Shaping a nanobody against a bacterial prolyl hydroxylase

A protein surface built from short strands and loops poses a mixed chemical problem. Its exposed backbone needs hydrogen-bond partners, its small nonpolar side chains need close cover, and its polar groups are costly to strip of water. The target here, a prolyl hydroxylase family protein from Burkholderiales, offers such a surface to a 126-residue nanobody. All structures and binding effects described are computed, not measured, and may be mistaken.

Target sequence: MYYPTGAGSEPHHDYLAPTNAANRESIARSGQRVSTLVTYLNDVPEGGQTVFPQLGLAVSPIRGNACYFEYGDGKGGVDARSLHASAAVIRGEKWVMTKWMRERRFVAAGSQNSIR

Starting nanobody: QVQLQESGGGLVQAGGSLRLSCAASGGTIRRLDMAWFRQAPGKAREFAAGIFWVGGFTDYEDSVKGRFTISRDNAKNTMYLQMNSLKPEDTAVYYCAALRAPPVYRLSRAEQYDYWGKGTQVTVSS

Co-folded model of the target and the binder:
Amino acid sequence: MYYPTGAGSEPHHDYLAPTNAANRESIARSGQRVSTLVTYLNDVPEGGQTVFPQLGLAVSPIRGNACYFEYGDGKGGVDARSLHASAAVIRGEKWVMTKWMRERRFVAAGSQNSIR
Amino acid sequence: QVQLQESGGGLVQAGGSLRLSCAASGGTIRRLDMAWFRQAPGKAREFAAGIFWVGGFTDYEDSVKGRFTISRDNAKNTMYLQMNSLKPEDTAVYYCAALRAPPVYRLSRAEQYDYWGKGTQVTVSS
């Protein structure tokens, strides 16, 4: 994912809301998103923090660092504390690698359901 | 080096309002995360409110949420704390503080702050 100077995101959750056909198809094929790993691929000279407003927490984008968070609430919903945003890039640019982990659907021996 | 000076403290009756200011000199607050901490007599210093320099996101201690509003004016190099519906338990010395963003940080963690004001007394009478 790429954020040029001036870019950021609004506060959001990575949980796939089942409110449109694309999300419903994605959930059916691969399961719901349960956690996110964000790896920072470069240093951002100014701005670009990952901010968790409900926690008063920020992570600065330093090359080679990563931010991991889970967002299941144990009841099939989303933990409000996982609300996050990419703060605007003030100088430079921000490159991240984002990996979304899905619940496992393993129907052979050892079936596991990680719905939270 | 950034130097911080609080003002606006004083004596106010319960239910009243005060606005604290934290004026900065020797550097800009534009790239600093900032907070208000308070210390009541005989108690540990505690977080009251904080504001990230990026995005203007704020955090509040539960006991002040809805009554206090933190804000900043980068052009005046000043942070504010609007305190409404004041209670006797809000009586404390109020400190402003600022930090430069380390790799991971929380607004509520006093030990992370690099710059501190000298404090301003707020007294709320019954």

Residues are numbered sequentially along each chain, not by an antibody scheme. In the starting model, the binder's CDR2 lays Phe52, Trp53, Val54 and Phe57 on the target. In CDR3, Pro103, Tyr105 and Leu107 pair their backbones with target Ser60, Ala58 and Gly56, respectively. From CDR1, Arg31 forms a salt bridge with target Glu46. Each candidate adds mutations to the running best, initially the starting nanobody, and is compared with it. Mutated positions are always the binder's.

The first candidate has tryptophan in place of Phe52 and glutamine in place of Phe57. Here the pair is predicted to lower binding sharply. Phe52 originally covers target Val51, Gly56, Leu57 and Ala58, while Phe57 covers target Pro11, Val51, Pro53 and Ala85. The variant cannot be placed reliably on the target. Tryptophan may be too bulky, or glutamine too polar for this greasy patch, but the two effects cannot be separated.

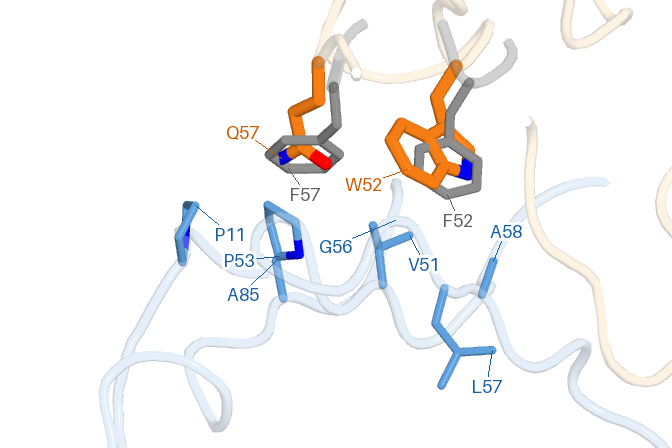
Tryptophan for Phe52 and glutamine for Phe57 near target Val51, Pro53 and Leu57, with old side chains gray, new ones orange and target residues blue. Dashes in these pictures mark polar contacts in a single prediction; the text counts only contacts that most of the models share.

With histidine in place of Phe52 and phenylalanine in place of Tyr105, the nanobody is expected to prove a far inferior binder. Again no dependable bound arrangement emerges. Histidine brings a smaller, polar ring to a nonpolar contact, while phenylalanine removes the hydroxyl from a residue that rests on target Ala58. Either could be responsible.

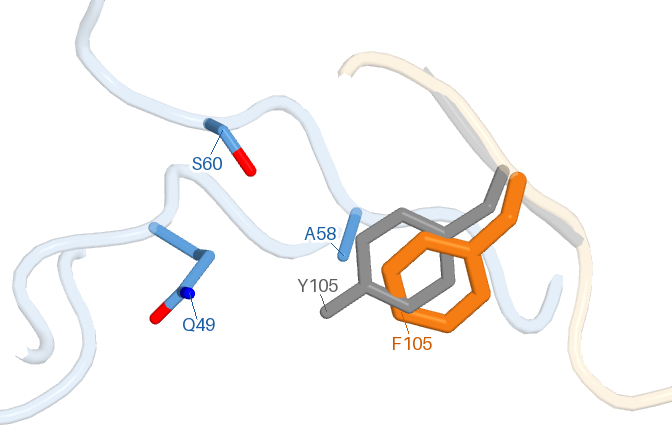
Phenylalanine for Tyr105, with target Gln49, Ala58 and Ser60.

The variant with tryptophan in place of Phe52 and aspartate in place of Tyr105 is predicted to lose much of its affinity. Both original rings touch target Ala58, and with one enlarged and the other traded for a short acid, the model finds no convincing complex. Suspicion falls on position 52, the common thread so far, though it has not been changed alone.

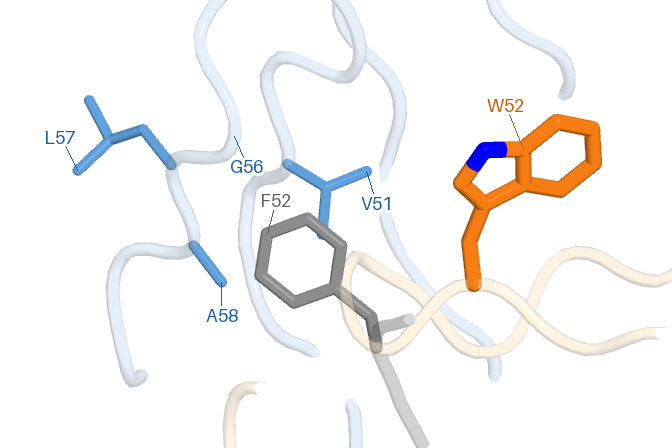
Tryptophan for Phe52, with target Val51, Gly56, Leu57 and Ala58.

Serine in place of Phe52, together with asparagine in place of Asp59, is a probable impairment. Ser52 makes no lasting contact with the target, and the binder's Pro102 loses its backbone hydrogen bond to target Ser60. Asn59 stays against target Gly56 and adds a hydrogen bond to the backbone of target Pro53. That bond apparently cannot repay the loss of a large nonpolar contact, and the starting nanobody remains the running best.

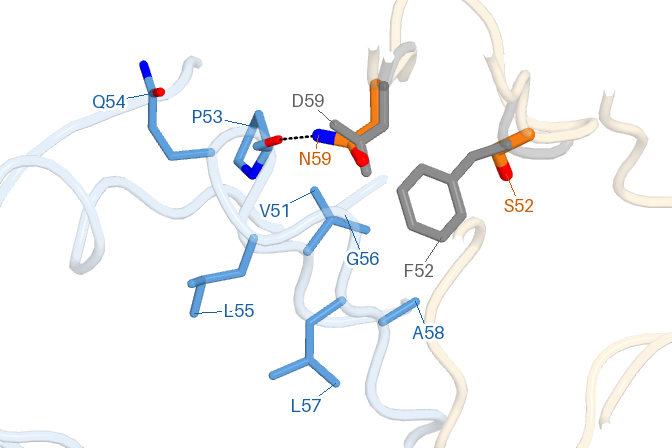
Serine for Phe52 and asparagine for Asp59, with target Val51, Pro53, Gly56 and Ala58.

For glycine in place of Arg31, the predicted affinity is an improvement over the running best. The salt bridge disappears, and Gly31 only grazes target Glu46. The binder's Trp53 now donates a hydrogen bond to that glutamate, giving up its packing on target Gly47 and Ile90. An exposed salt bridge often earns little, because both charges are already well hydrated, and removing the arginine may let the indole take a better position. Gly31 is carried forward.

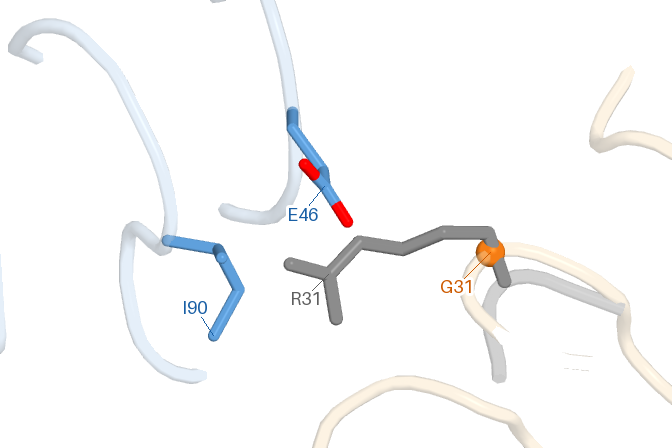
Glycine for Arg31, with target Glu46 and Ile90.

Here methionine in place of Leu99 and arginine in place of Pro102 lower predicted binding steeply. Leu99 has no regular target contact, and Pro102 bonds to target Ser60 through its backbone. The variant yields no trustworthy complex, so there are no new contacts to explain the result. Both mutations are set aside.

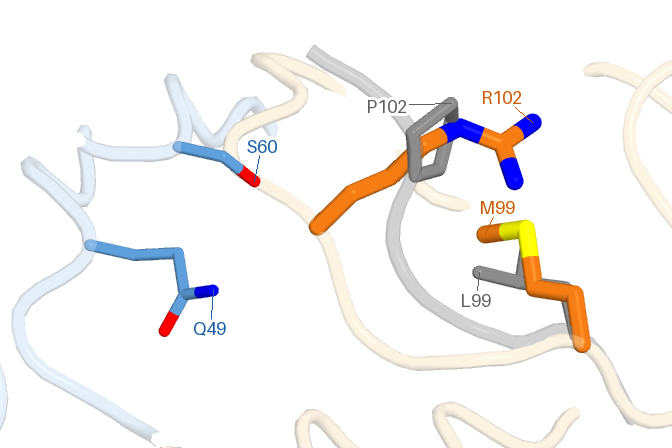
Methionine for Leu99 and arginine for Pro102, laid onto the earlier design's pose, with target Gln49 and Ser60.

With serine in place of Arg30 and tyrosine in place of Pro102, the model gives an inferior binder. Ser30 brushes target Glu46, where Arg30 had no settled contact, and Tyr102 preserves the backbone bond to target Ser60. However, the binder's Trp53 loses its hydrogen bond to Glu46. That loss is a plausible cause, although it cannot be pinned on either mutation.

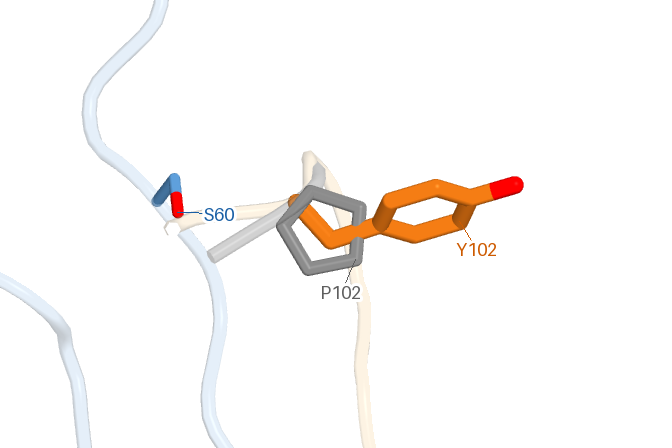
Tyrosine for Pro102, with target Ser60.

The variant with alanine in place of Asp59 and arginine in place of Pro102 is expected to gain affinity. Asp59 packs against target Gly56, whereas Ala59 only skims it and target Pro53. Arg102 keeps the backbone bond to target Ser60, and the binder's Trp53 recovers its contact with target Ile90. Removing a carboxylate from beside backbone carbonyls may relieve an unfavorable contact, but the credit belongs to the pair. Both join the running best, so arginine at 102 is evidently acceptable in this company.

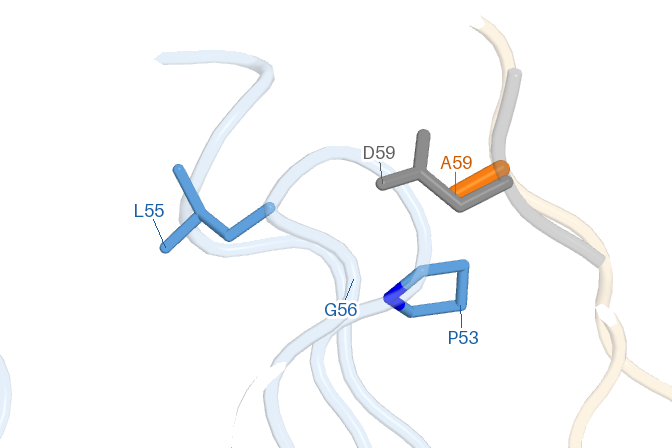
Alanine for Asp59, with target Pro53, Leu55 and Gly56.

Proline in place of Leu107 is a probable impairment, and a severe one. Leu107 makes a backbone hydrogen bond with target Gly56, while Pro107, which has no amide hydrogen to donate, merely brushes target Gly56 and Ala58. The binder's Phe52 also comes away from target Val51, Gly56 and Leu57. The backbone pairing therefore seems to help seat the neighboring loop as well.

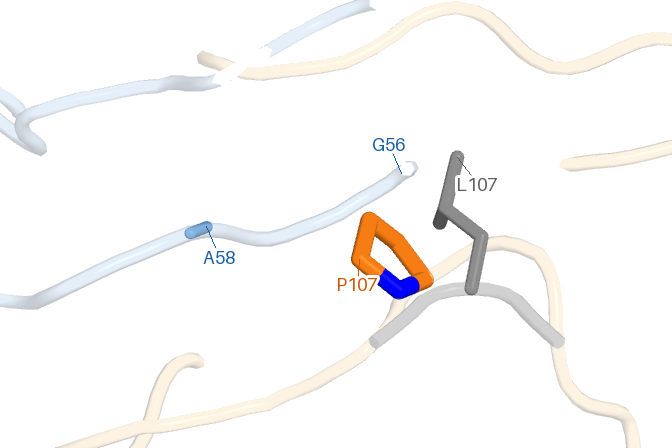
Proline for Leu107, with target Gly56 and Ala58.

For asparagine in place of Ala59 and aspartate in place of Tyr105, computed affinity shows no real departure from the running best. Asn59 packs on target Gly56 and hydrogen-bonds to the backbone of target Pro53 and Gln54. Asp105 keeps the backbone bond to target Ala58 but loses the tyrosine's packing there and on target Gln49. A gain may be cancelling a loss, and neither mutation is kept.

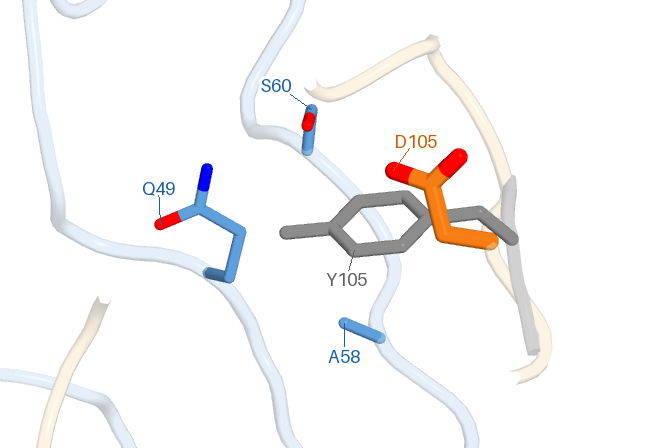
Aspartate for Tyr105, with target Gln49, Ala58 and Ser60.

Here isoleucine in place of Phe57 lowers modelled binding. It still meets target Val51 and Pro53 but no longer reaches target Pro11 or Ala85, and the binder's Phe52 loses touch with target Leu57. Both side chains are hydrophobic, so the difference is probably shape: a short, branched group covers less than a flat ring.

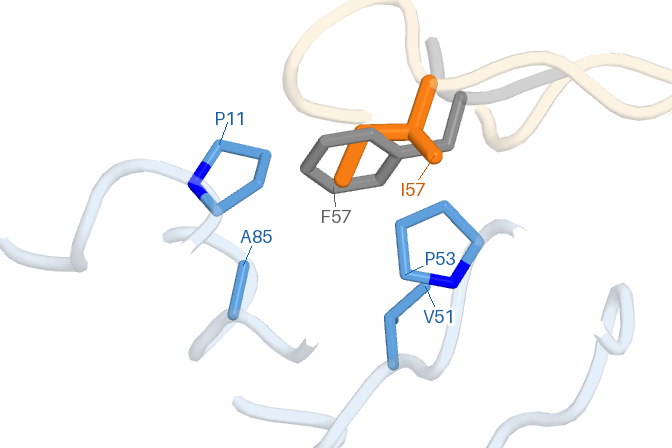
Isoleucine for Phe57, with target Pro11, Val51, Pro53 and Ala85.

With phenylalanine in place of Tyr105 as the only mutation, the nanobody is predicted to be a much poorer binder. The backbone bond and packing at target Ala58 survive, but the contact with target Gln49 goes. That modest change does not fully explain so large a drop. Since aspartate was tolerated alongside Asn59, this position may prefer a side chain with a polar end.

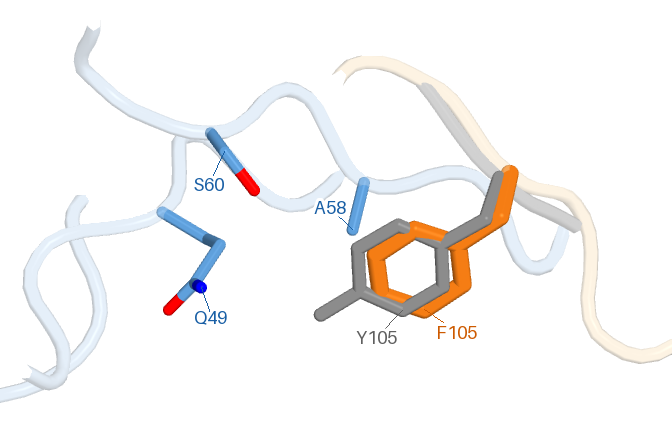
Phenylalanine for Tyr105, with target Gln49, Ala58 and Ser60.

The variant with proline in place of Ala101 is expected to keep the affinity of the running best. Either residue sits at the fringe of target Gln49 and Ser60. The binder's Val54 picks up target Ala88, while its Trp53 lets go of target Ile90 and its Tyr105 of target Gln49. These shifts appear to balance, and Ala101 stays.

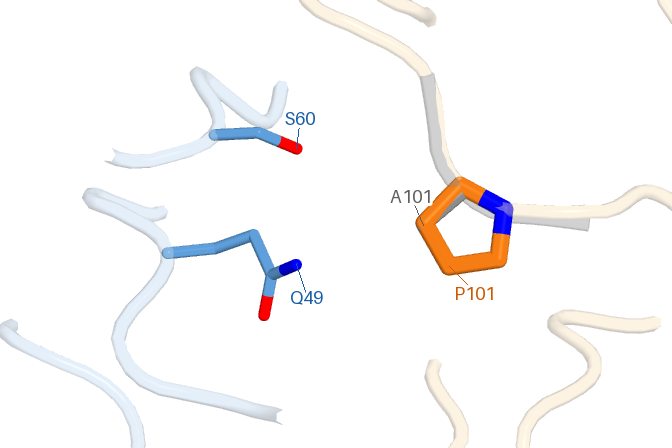
Proline for Ala101, with target Gln49 and Ser60.

Valine in place of Met34, combined with methionine in place of Leu99, is a probable improvement. Neither position touches the target consistently before or after, so contacts offer no explanation. The mutations may adjust how the nanobody supports its loops. Both are carried forward. Met99 and Arg102 now coexist, which suggests that their earlier poor showing depended on the surrounding sequence or on uncertainty in the prediction.

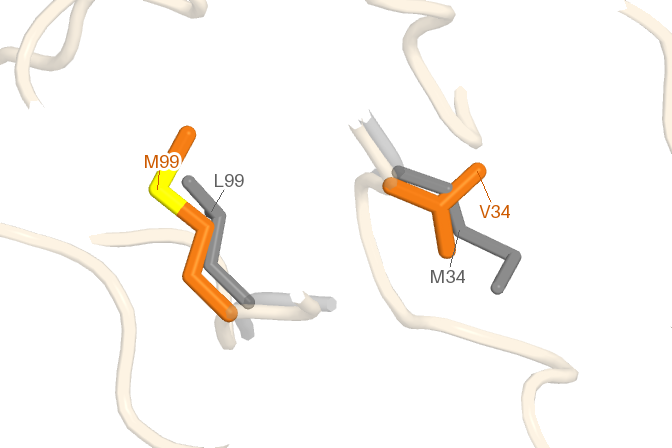
Valine for Met34 and methionine for Leu99, with no target residue near enough to be drawn.

For lysine in place of Arg30 and tyrosine in place of Phe57, predicted affinity is about level with the running best. Position 30 stays clear of the target, and Tyr57 covers target Pro11, Val51 and Pro53, just as Phe57 does at this stage. The binder's Arg106 regains a hydrogen bond to the backbone of target Leu55, without evident benefit. Keeping the ring seems sufficient, and the running best is unchanged.

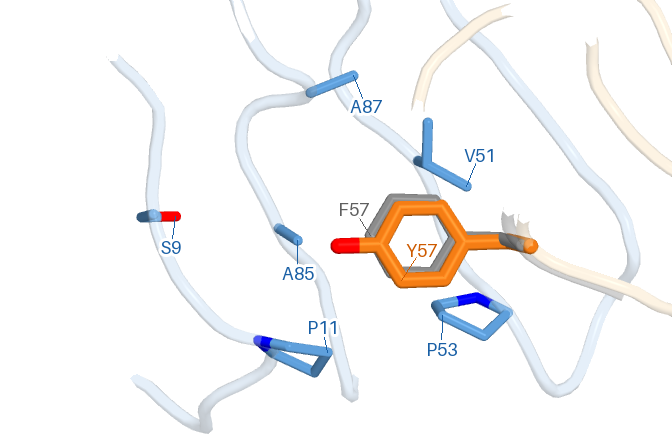
Tyrosine for Phe57, with target Pro11, Val51 and Pro53.

Here leucine in place of Phe57 is predicted to weaken binding. It retains only target Val51, losing target Pro11 and Pro53, and a new contact between the binder's Val54 and target Gly47 does not compensate. As with isoleucine, an aliphatic side chain seems unable to span both prolines, whose rings are good partners for an aromatic face.

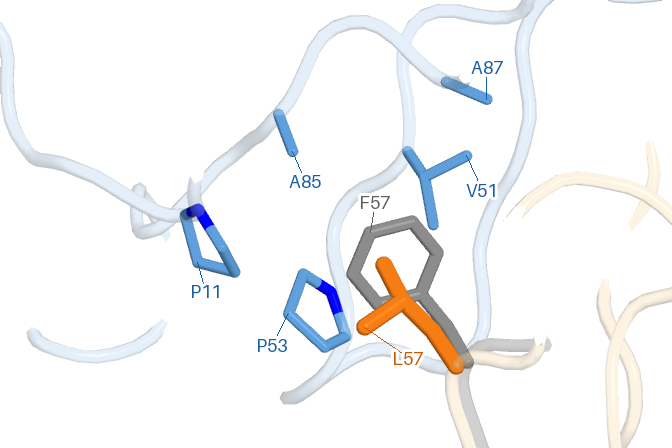
Leucine for Phe57, with target Pro11, Val51 and Pro53.

With leucine in place of Pro103 and phenylalanine in place of Tyr105, the nanobody is expected to bind far less well. Yet Leu103 keeps the backbone bond to target Ser60 and the packing on target Ile62, and Phe105 keeps its contacts with target Gln49 and Ala58. The binder's Arg106 even bonds to the backbone of target Leu55. The contacts do not account for the decline. Losing proline's rigidity may contribute, but phenylalanine at 105 has already fared badly alone.

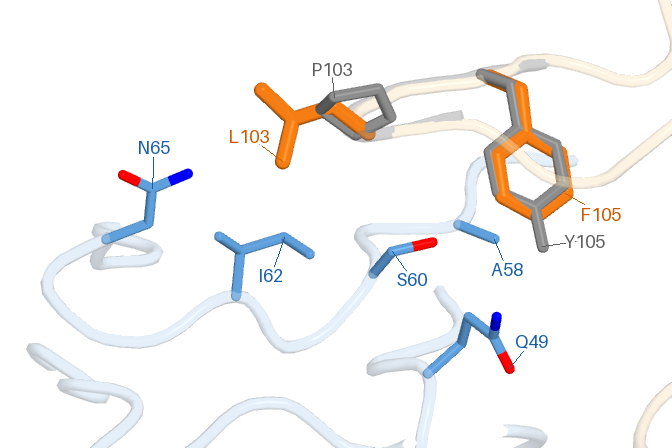
Leucine for Pro103 and phenylalanine for Tyr105, with target Gln49, Ala58, Ser60 and Ile62.

The best design overall carries Gly31, Val34, Ala59, Met99 and Arg102. It is predicted to bind far better than the starting nanobody, and its interface is modelled with confidence.

Final nanobody: QVQLQESGGGLVQAGGSLRLSCAASGGTIRGLDVAWFRQAPGKAREFAAGIFWVGGFTAYEDSVKGRFTISRDNAKNTMYLQMNSLKPEDTAVYYCAAMRARPVYRLSRAEQYDYWGKGTQVTVSS

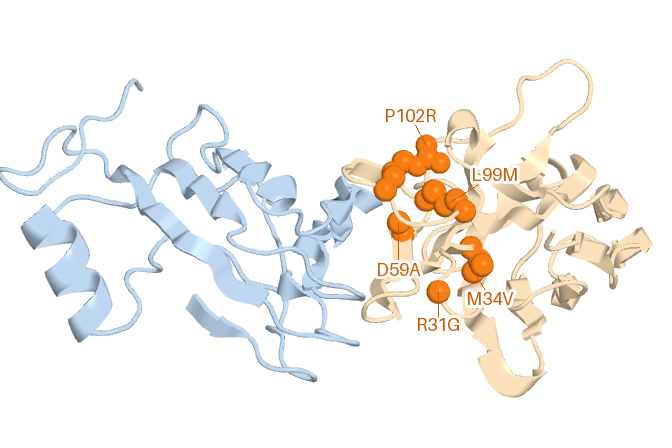
The final complex, with the target pale blue, the binder pale orange and the side chains that differ from the start as orange spheres.

The predictions favor a binder that pairs its backbone with target Gly56, Ala58 and Ser60 through positions 107, 105, 103 and 102, and covers the adjoining nonpolar surface with rings. They favor phenylalanine at 52, over target Val51 and Gly56 to Ala58, although its replacements were only tried in pairs. Position 57 does best with phenylalanine or tyrosine, spanning target Pro11, Val51 and Pro53, and tyrosine is the best-supported choice at 105. The binder's Trp53 bonds to target Glu46 and rests on Ile90, apparently helped by glycine at 31. Its Val54, Pro103 and Arg106 complete the packing, and a small neutral residue appears to suit 59. The models argue against proline at 107, phenylalanine at 105, aliphatic side chains at 57, and keeping a salt bridge merely because it is there.